# A nanobody against a mycobacterial DUF2694 protein

The surface covered by this nanobody ran from a strand, through a short helix and loop, onto a longer helix of a DUF2694 domain-containing protein from Mycobacteriaceae. Much of it was hydrophobic, with acidic side chains at the start of the longer helix.

Target sequence: MKCYEAASVHEGLVVSVGIEGACLGVRLSPAAMGLRDEELASRIVQLNTLAYLRRQLAVGQETPGDAGGLGFIPSAAQVAAYARTLER

Starting nanobody: QVQLVESGGGLVQAGDSLRLSCAASGRTFDDRPMGWFRQALGKEREFVAVIFRRIGLAYYTDSVKGRFTISRDNAKNTVYLQMNSLKPEDTAVYYCARHNEYYNGSGSAERYEIYWGQGTQVTVSS

Backbone model:
Amino acid sequence: MKCYEAASVHEGLVVSVGIEGACLGVRLSPAAMGLRDEELASRIVQLNTLAYLRRQLAVGQETPGDAGGLGFIPSAAQVAAYARTLER
Amino acid sequence: QVQLVESGGGLVQAGDSLRLSCAASGRTFDDRPMGWFRQALGKEREFVAVIFRRIGLAYYTDSVKGRFTISRDNAKNTVYLQMNSLKPEDTAVYYCARHNEYYNGSGSAERYEIYWGQGTQVTVSS
Repeated sequence: MKCYEAASVHEGLVVSVGIEGACLGVRLSPAAMGLRDEELASRIVQLNTLAYLRRQLAVGQETPGDAGGLGFIPSAAQVAAYARTLER
Repeated sequence: QVQLVESGGGLVQAGDSLRLSCAASGRTFDDRPMGWFRQALGKEREFVAVIFRRIGLAYYTDSVKGRFTISRDNAKNTVYLQMNSLKPEDTAVYYCARHNEYYNGSGSAERYEIYWGQGTQVTVSS
């Protein structure tokens, strides 16, 4: 079962997702504890979205023509563009 | 200075439960998260759980999901970690953590300054 991750370089925050709830997780370094609740929660949502996009890209590459039926399949360019918005 | 005092550790058998408490003296950051980390002998300190004040959400490291529950009592400035179904690999010193407010000795710029308690030992025998 593969895990797909997204990480915040400056905040020591890693979010992971997998298939059917596998690998769903959040890991924090102490640096992330310095963020306000609202800011940390927003960052977790953003990283979860990126991890999800990375998962969907990998699924689409492994099964072309069968997108899993239910999921959005992004292009590599779309995933990279979203990742750049989180690095600012 | 704010002090964090962890308690509730001990020696237990696999499958047992423990409840850790972390009491903070002084003001806490009501809009910042509080959490638990642990350090096993010879290993780096690792994240266990965090709880948010406003959102009512909690997050856990994968190895404790479904077994540990973090909770918070803001009136008592206390954070709890309920640990069920303990395993030998949960053996560690458990540290409570929170961000120190803007009084970090300099007074000039906000910094990431995390404050740790002395830790409480949890030992789970097989």

Residues are numbered sequentially along each chain, without an antibody numbering scheme. All structures and binding effects here were predicted by computation, and none was measured. Each step added a mutation to the best design so far.

## CDR2 and the target's strand and helices

The complex bearing V50T was likely looser than the starting one. Binder Val50 had rested against target Met33, and the variant had no reliable pose. Threonine is similar in size, so the cost probably came from bringing a hydroxyl into a nonpolar contact.

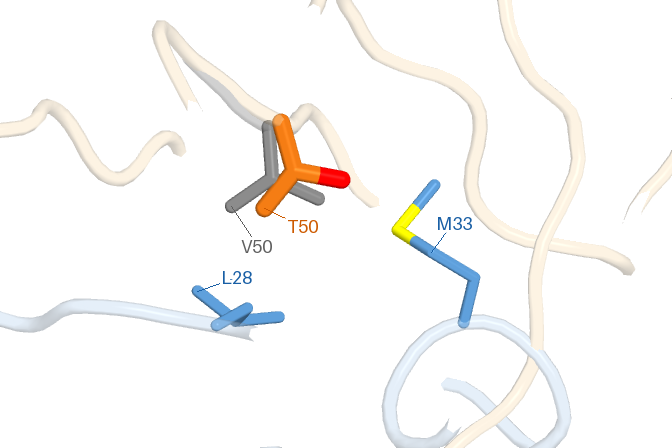
V50T beside target Leu28 and Met33, overlaid on the earlier pose, with the old side chain gray, the new one orange and target residues blue. In every panel, a dashed line is a polar contact in that particular model; the text follows the consensus of the predictions, so the two can differ.

Y59G appeared to impair predicted binding. Binder Tyr59 had bridged target Val26 on the strand and Ile44 on the longer helix. Glycine has no side chain to span that gap, which may be why no convincing complex emerged.

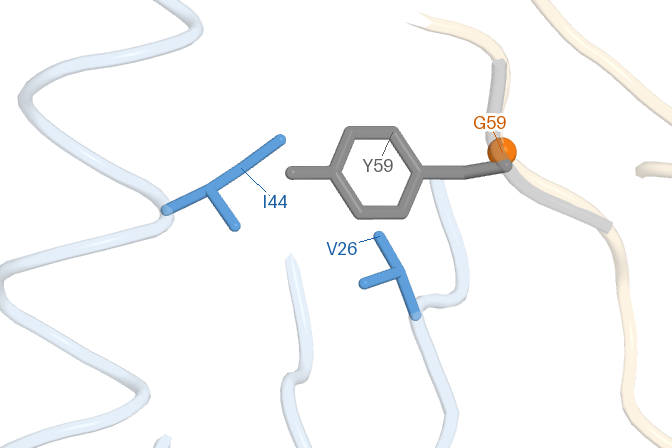
Y59G on the earlier pose, with target Val26 and Ile44.

The F52G variant, modelled with the target, was seemingly a weaker binder. Binder Phe52 had covered target Asp37, Leu40 and Ala41. Removing the ring presumably left that helical face bare, and the nanobody's placement became uncertain.

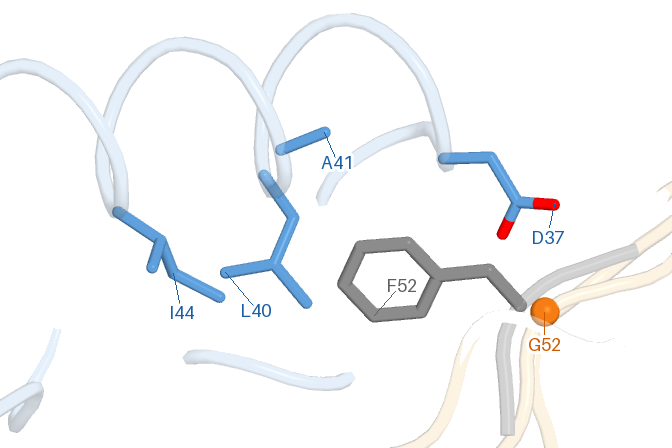
F52G on the earlier pose, with target Asp37, Leu40, Ala41 and Ile44.

With Y59S, the predicted complex was looser than the starting one, and its geometry was unsettled. Serine kept a hydroxyl but lacked the ring that had reached target Val26 and Ile44, suggesting that tyrosine's bulk mattered.

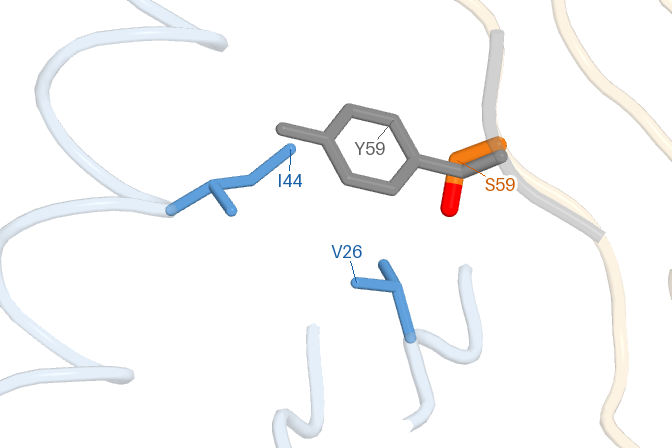
Y59S on the earlier pose, with target Val26 and Ile44.

R54D appeared to weaken computed binding. Binder Arg54 had formed a salt bridge with target Glu38 and a backbone hydrogen bond to target Asp37. The variant gave no dependable structure, but an aspartate would plausibly be repelled by these acids.

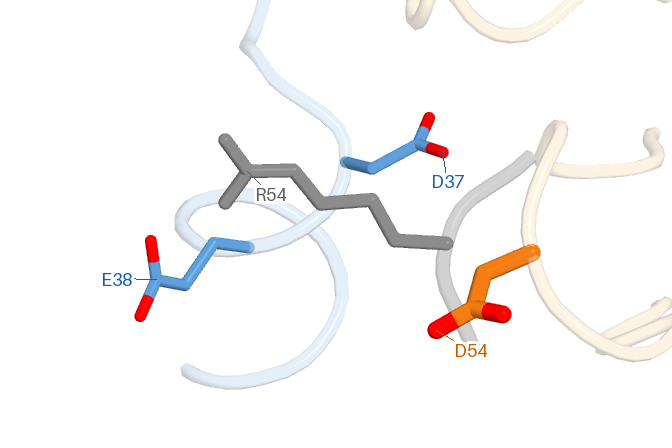
R54D on the earlier pose, with target Asp37 and Glu38.

## CDR1 and CDR2 around target Asp37

The modelled P33D variant seemed a weaker binder and could not be placed reliably. Binder Pro33, in CDR1, had nestled against target Met33 and Leu40. Aspartate probably disturbed that packing while bringing negative charge near target Asp37. The starting nanobody remained the best design so far.

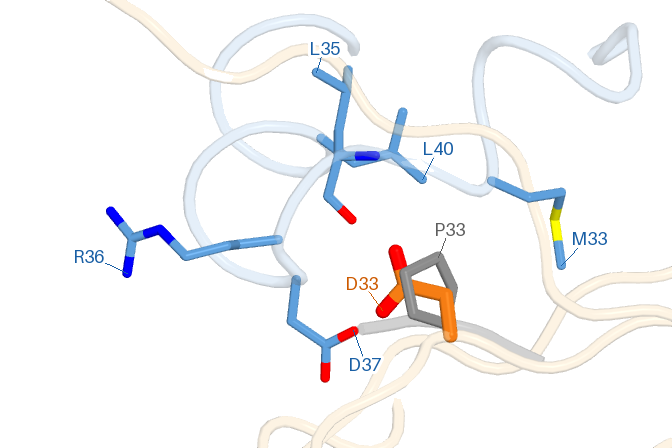
P33D on the earlier pose, with target Met33, Asp37 and Leu40.

The complex bearing F52L was predicted to be far tighter than the starting one. Leucine touched target Asp37, Leu40 and Ala41, just as phenylalanine had. Nearby, binder Ile55 gained packing against target Asp37 and Glu38 and a backbone hydrogen bond to Asp37, while binder Lys65 lost its hydrogen bond to the backbone of target Leu24. A smaller side chain that was still hydrophobic may have let CDR2 settle more closely onto the helix. F52L was carried forward.

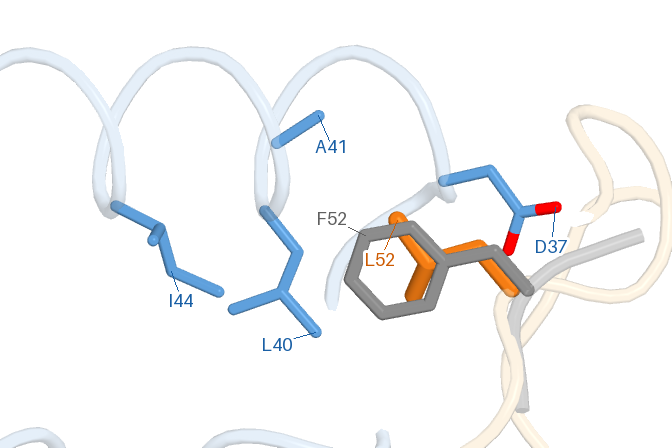
F52L with target Asp37, Leu40, Ala41 and Ile44.

D31R appeared to have no effect on predicted binding. In the F52L design, binder Asp31 formed a salt bridge with target Arg36. Arginine put like charges together there but kept the backbone hydrogen bond with target Asp37. Elsewhere, binder His99 gained contact with target Met33, binder Ile55 lost its hydrogen bond and its packing against target Glu38, and binder Tyr112 left target Gly34. The salt bridge, then, probably contributed little on balance. Asp31 stayed.

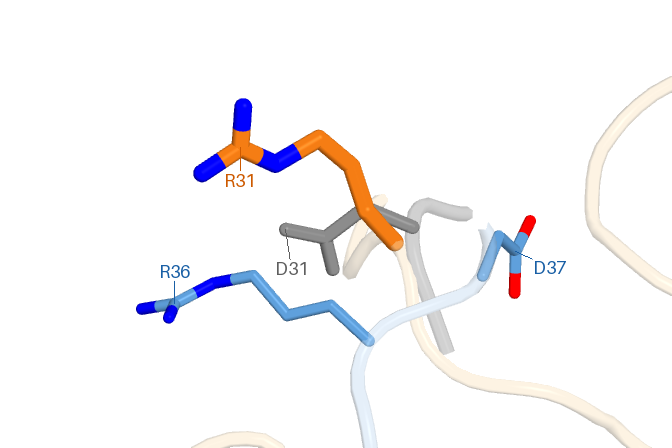
D31R with target Arg36 and Asp37.

The P33K variant, modelled with the target, was seemingly a stronger binder than the F52L design. Lysine preserved proline's packing against target Met33 and Leu40. It also lay against target Asp37, formed a salt bridge with it, and hydrogen-bonded to the backbones of target Met33 and Leu35. A hydrocarbon stem with a positive tip appeared to suit this site, consistent with the poorer result for aspartate.

The neighbourhood shifted too. Binder Asp31 lost its salt bridge and backbone hydrogen bond, and binder Arg32 no longer sat near the like charge of target Arg36. Binder Lys65 gained a hydrogen bond to the backbone of target Cys23, and binder His99 met target Met33. P33K joined F52L in the best design so far.

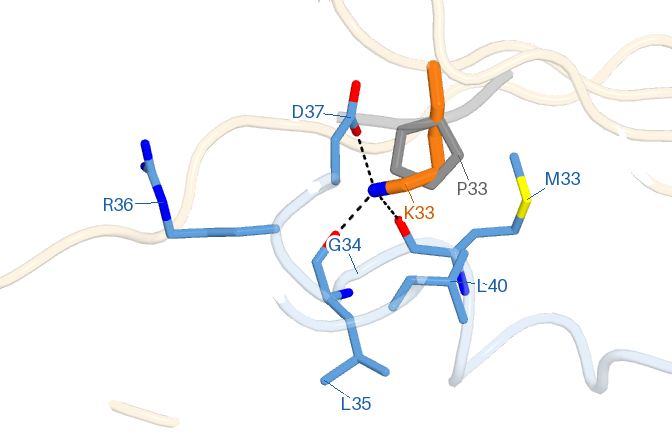
P33K with target Met33, Leu35, Asp37 and Leu40.

With L52K, the computed complex was far looser than with the best design so far. Binder Leu52 by then rested only on target Asp37, yet lysine yielded no trustworthy pose despite that neighbouring acid. Its charge may have been partly buried beside target Leu40 and Ala41, where shedding water would be costly.

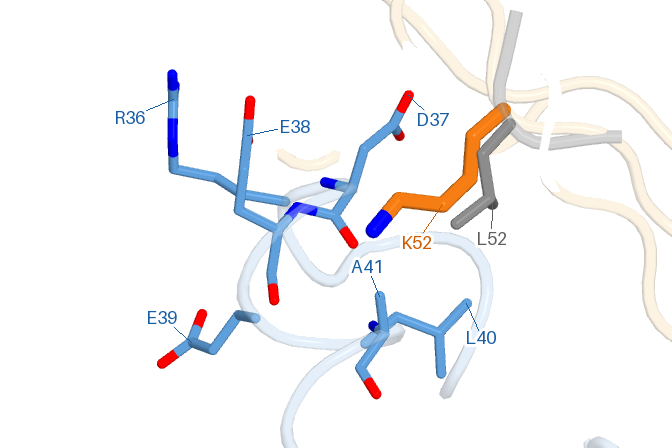
L52K on the earlier pose, with target Asp37, Glu38, Leu40 and Ala41.

## Loop positions in CDR3 and CDR1

A109R appeared to leave predicted binding unchanged. Neither alanine nor arginine at this CDR3 position made lasting contact with the target, so the added charge presumably had no partner.

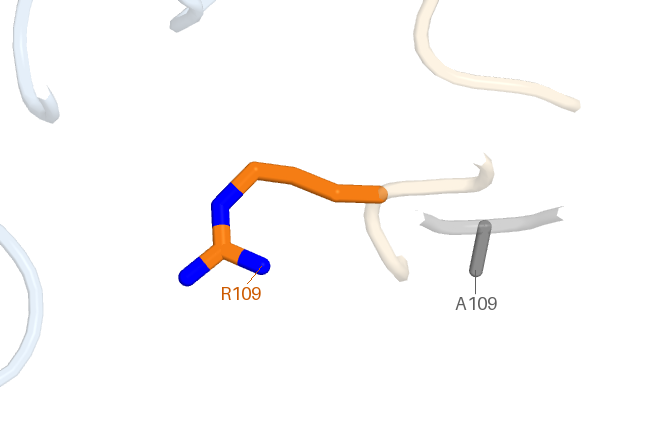
A109R, with no target residue near enough to draw.

The modelled Y112S variant seemed no different as a binder. Binder Tyr112 had touched target Gly34 in the starting complex but no longer did so consistently, and serine made no steady contact either. The ring was apparently dispensable in this background.

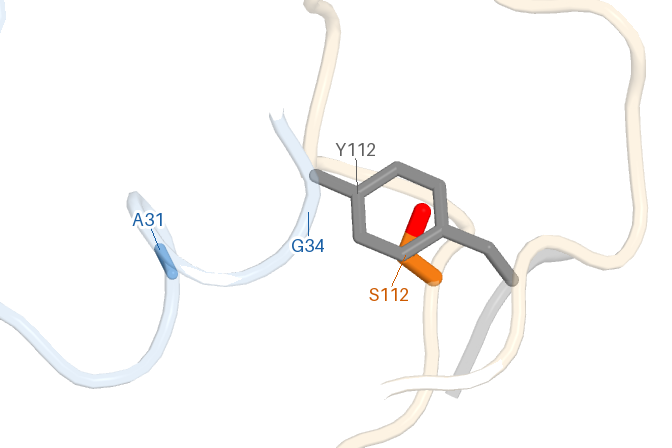
Y112S with target Ala31 and Gly34.

The complex bearing D30S was expected to be about as tight as before. Neither side chain at this CDR1 position engaged the target, although binder Arg53 gained a backbone hydrogen bond to target Asp37. Like A109R and Y112S, this mutation was not kept.

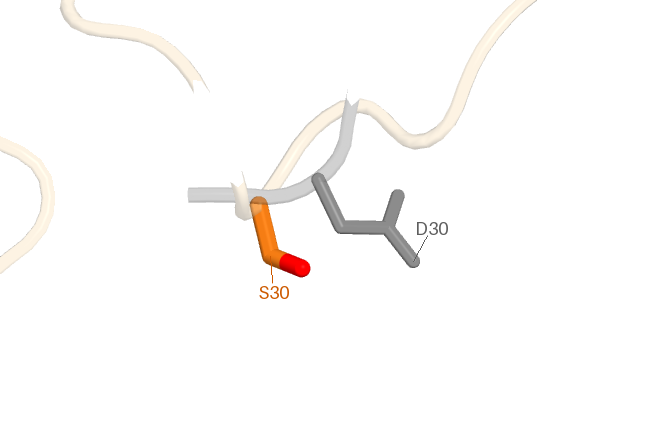
D30S, with no target residue near enough to draw.

## Binder positions facing target Met33 and the longer helix

G35M appeared to impair predicted binding severely. Binder Gly35 had only grazed target Met33, and with methionine no clear binding arrangement was found. The long side chain probably needed more room than this spot offered.

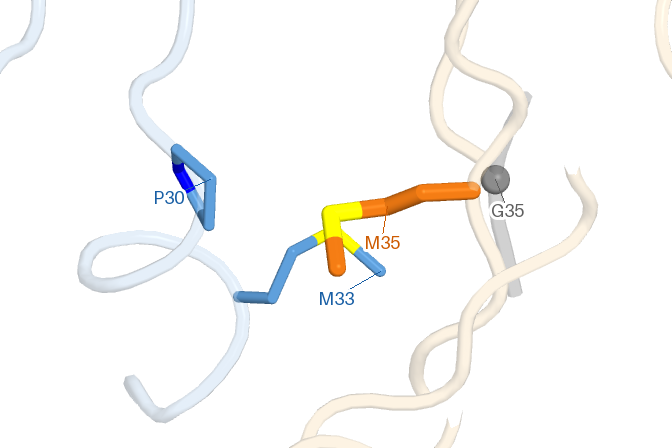
G35M on the earlier pose, with target Pro30 and Met33.

The Y59K variant, as modelled, was a much weaker binder, although lysine still reached target Val26 and Ile44. Binder Leu52 regained target Leu40, and binder Thr61 formed a backbone hydrogen bond with target Val26. Binder Asp62 moved from target Leu24 to Cys23, whose backbone lost its hydrogen bond from binder Lys65. These exchanges did not explain so large a loss. Taken with glycine and serine, the result suggested that this site preferred a broad, uncharged ring.

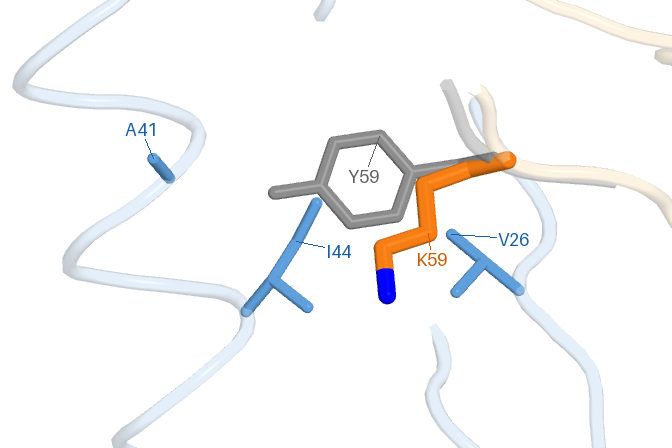
Y59K with target Val26, Ala41 and Ile44.

With L52N, the predicted complex was far looser, and no firm pose remained. Binder Leu52 had leaned on target Asp37, and asparagine is similar in size but polar. Alongside glycine, lysine and phenylalanine, it pointed to a need for moderate hydrophobic bulk.

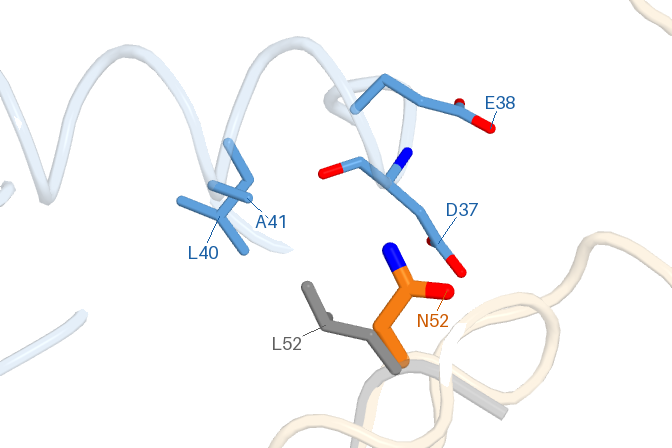
L52N on the earlier pose, with target Asp37, Glu38, Leu40 and Ala41.

G35P appeared to make no difference to computed binding. Proline packed against target Met33, which glycine had only brushed. Binder Leu52 gained target Ala41, and binder Arg53 and Arg54 gained backbone hydrogen bonds to target Asp37. However, binder Phe37 lost target Ser29 and Met33, and binder Val50 lost target Leu28. Compact proline seemingly fitted where methionine had not, with gains and losses perhaps cancelling. Gly35 was retained.

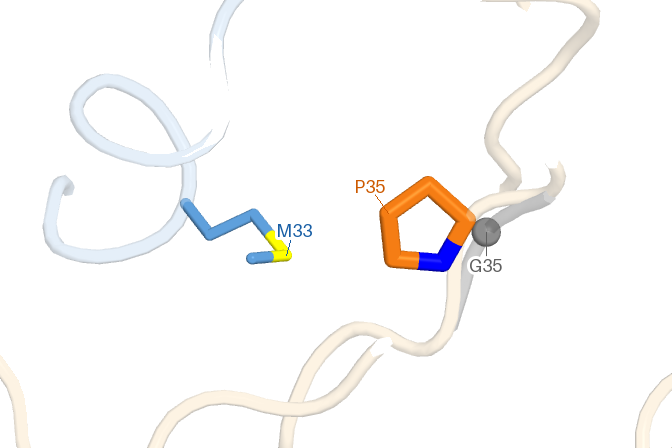
G35P with target Met33.

## The whole interface

The best design overall carried F52L and P33K. It was predicted to bind far better than the start, with moderate confidence in the modelled interface.

Final nanobody: QVQLVESGGGLVQAGDSLRLSCAASGRTFDDRKMGWFRQALGKEREFVAVILRRIGLAYYTDSVKGRFTISRDNAKNTVYLQMNSLKPEDTAVYYCARHNEYYNGSGSAERYEIYWGQGTQVTVSS

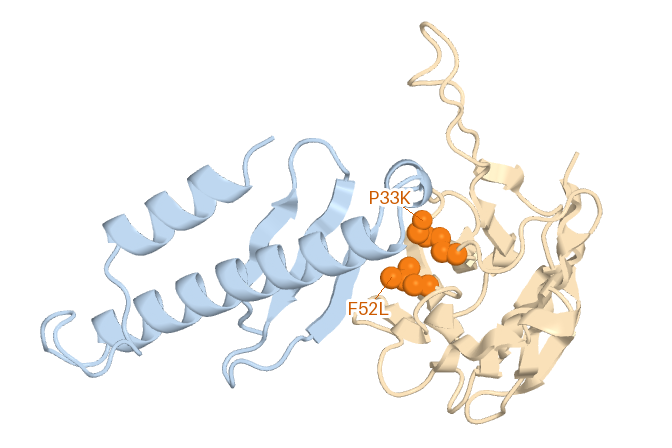
The final complex, with the target pale blue, the binder pale orange and the side chains changed by P33K and F52L as orange spheres.

In that model, binder Phe37, Val50, His99, Ile114 and Trp116 surrounded the target's Pro30 and Met33 patch. Binder Phe47 lay along the target strand, binder Tyr60 hydrogen-bonded to its backbone at Val26, and binder Asp62 and Lys65 held target Leu24 and Cys23. Of these binder positions, only Val50 was varied.

The predictions favored a binder with nonpolar valine at 50, a medium-sized hydrophobic side chain such as leucine at 52, and an aromatic tyrosine at 59. They favored positive side chains that could reach the target's acids, with lysine at 33 meeting Asp37 and, at least in the starting design, arginine at 54 meeting Glu38. Binder positions 30, 31, 109 and 112 tolerated the mutations tried. The predictions disfavored aspartate at 33 or 54, polar replacements at 50 or 52, glycine at 52, loss of the ring at 59, and a long side chain at 35.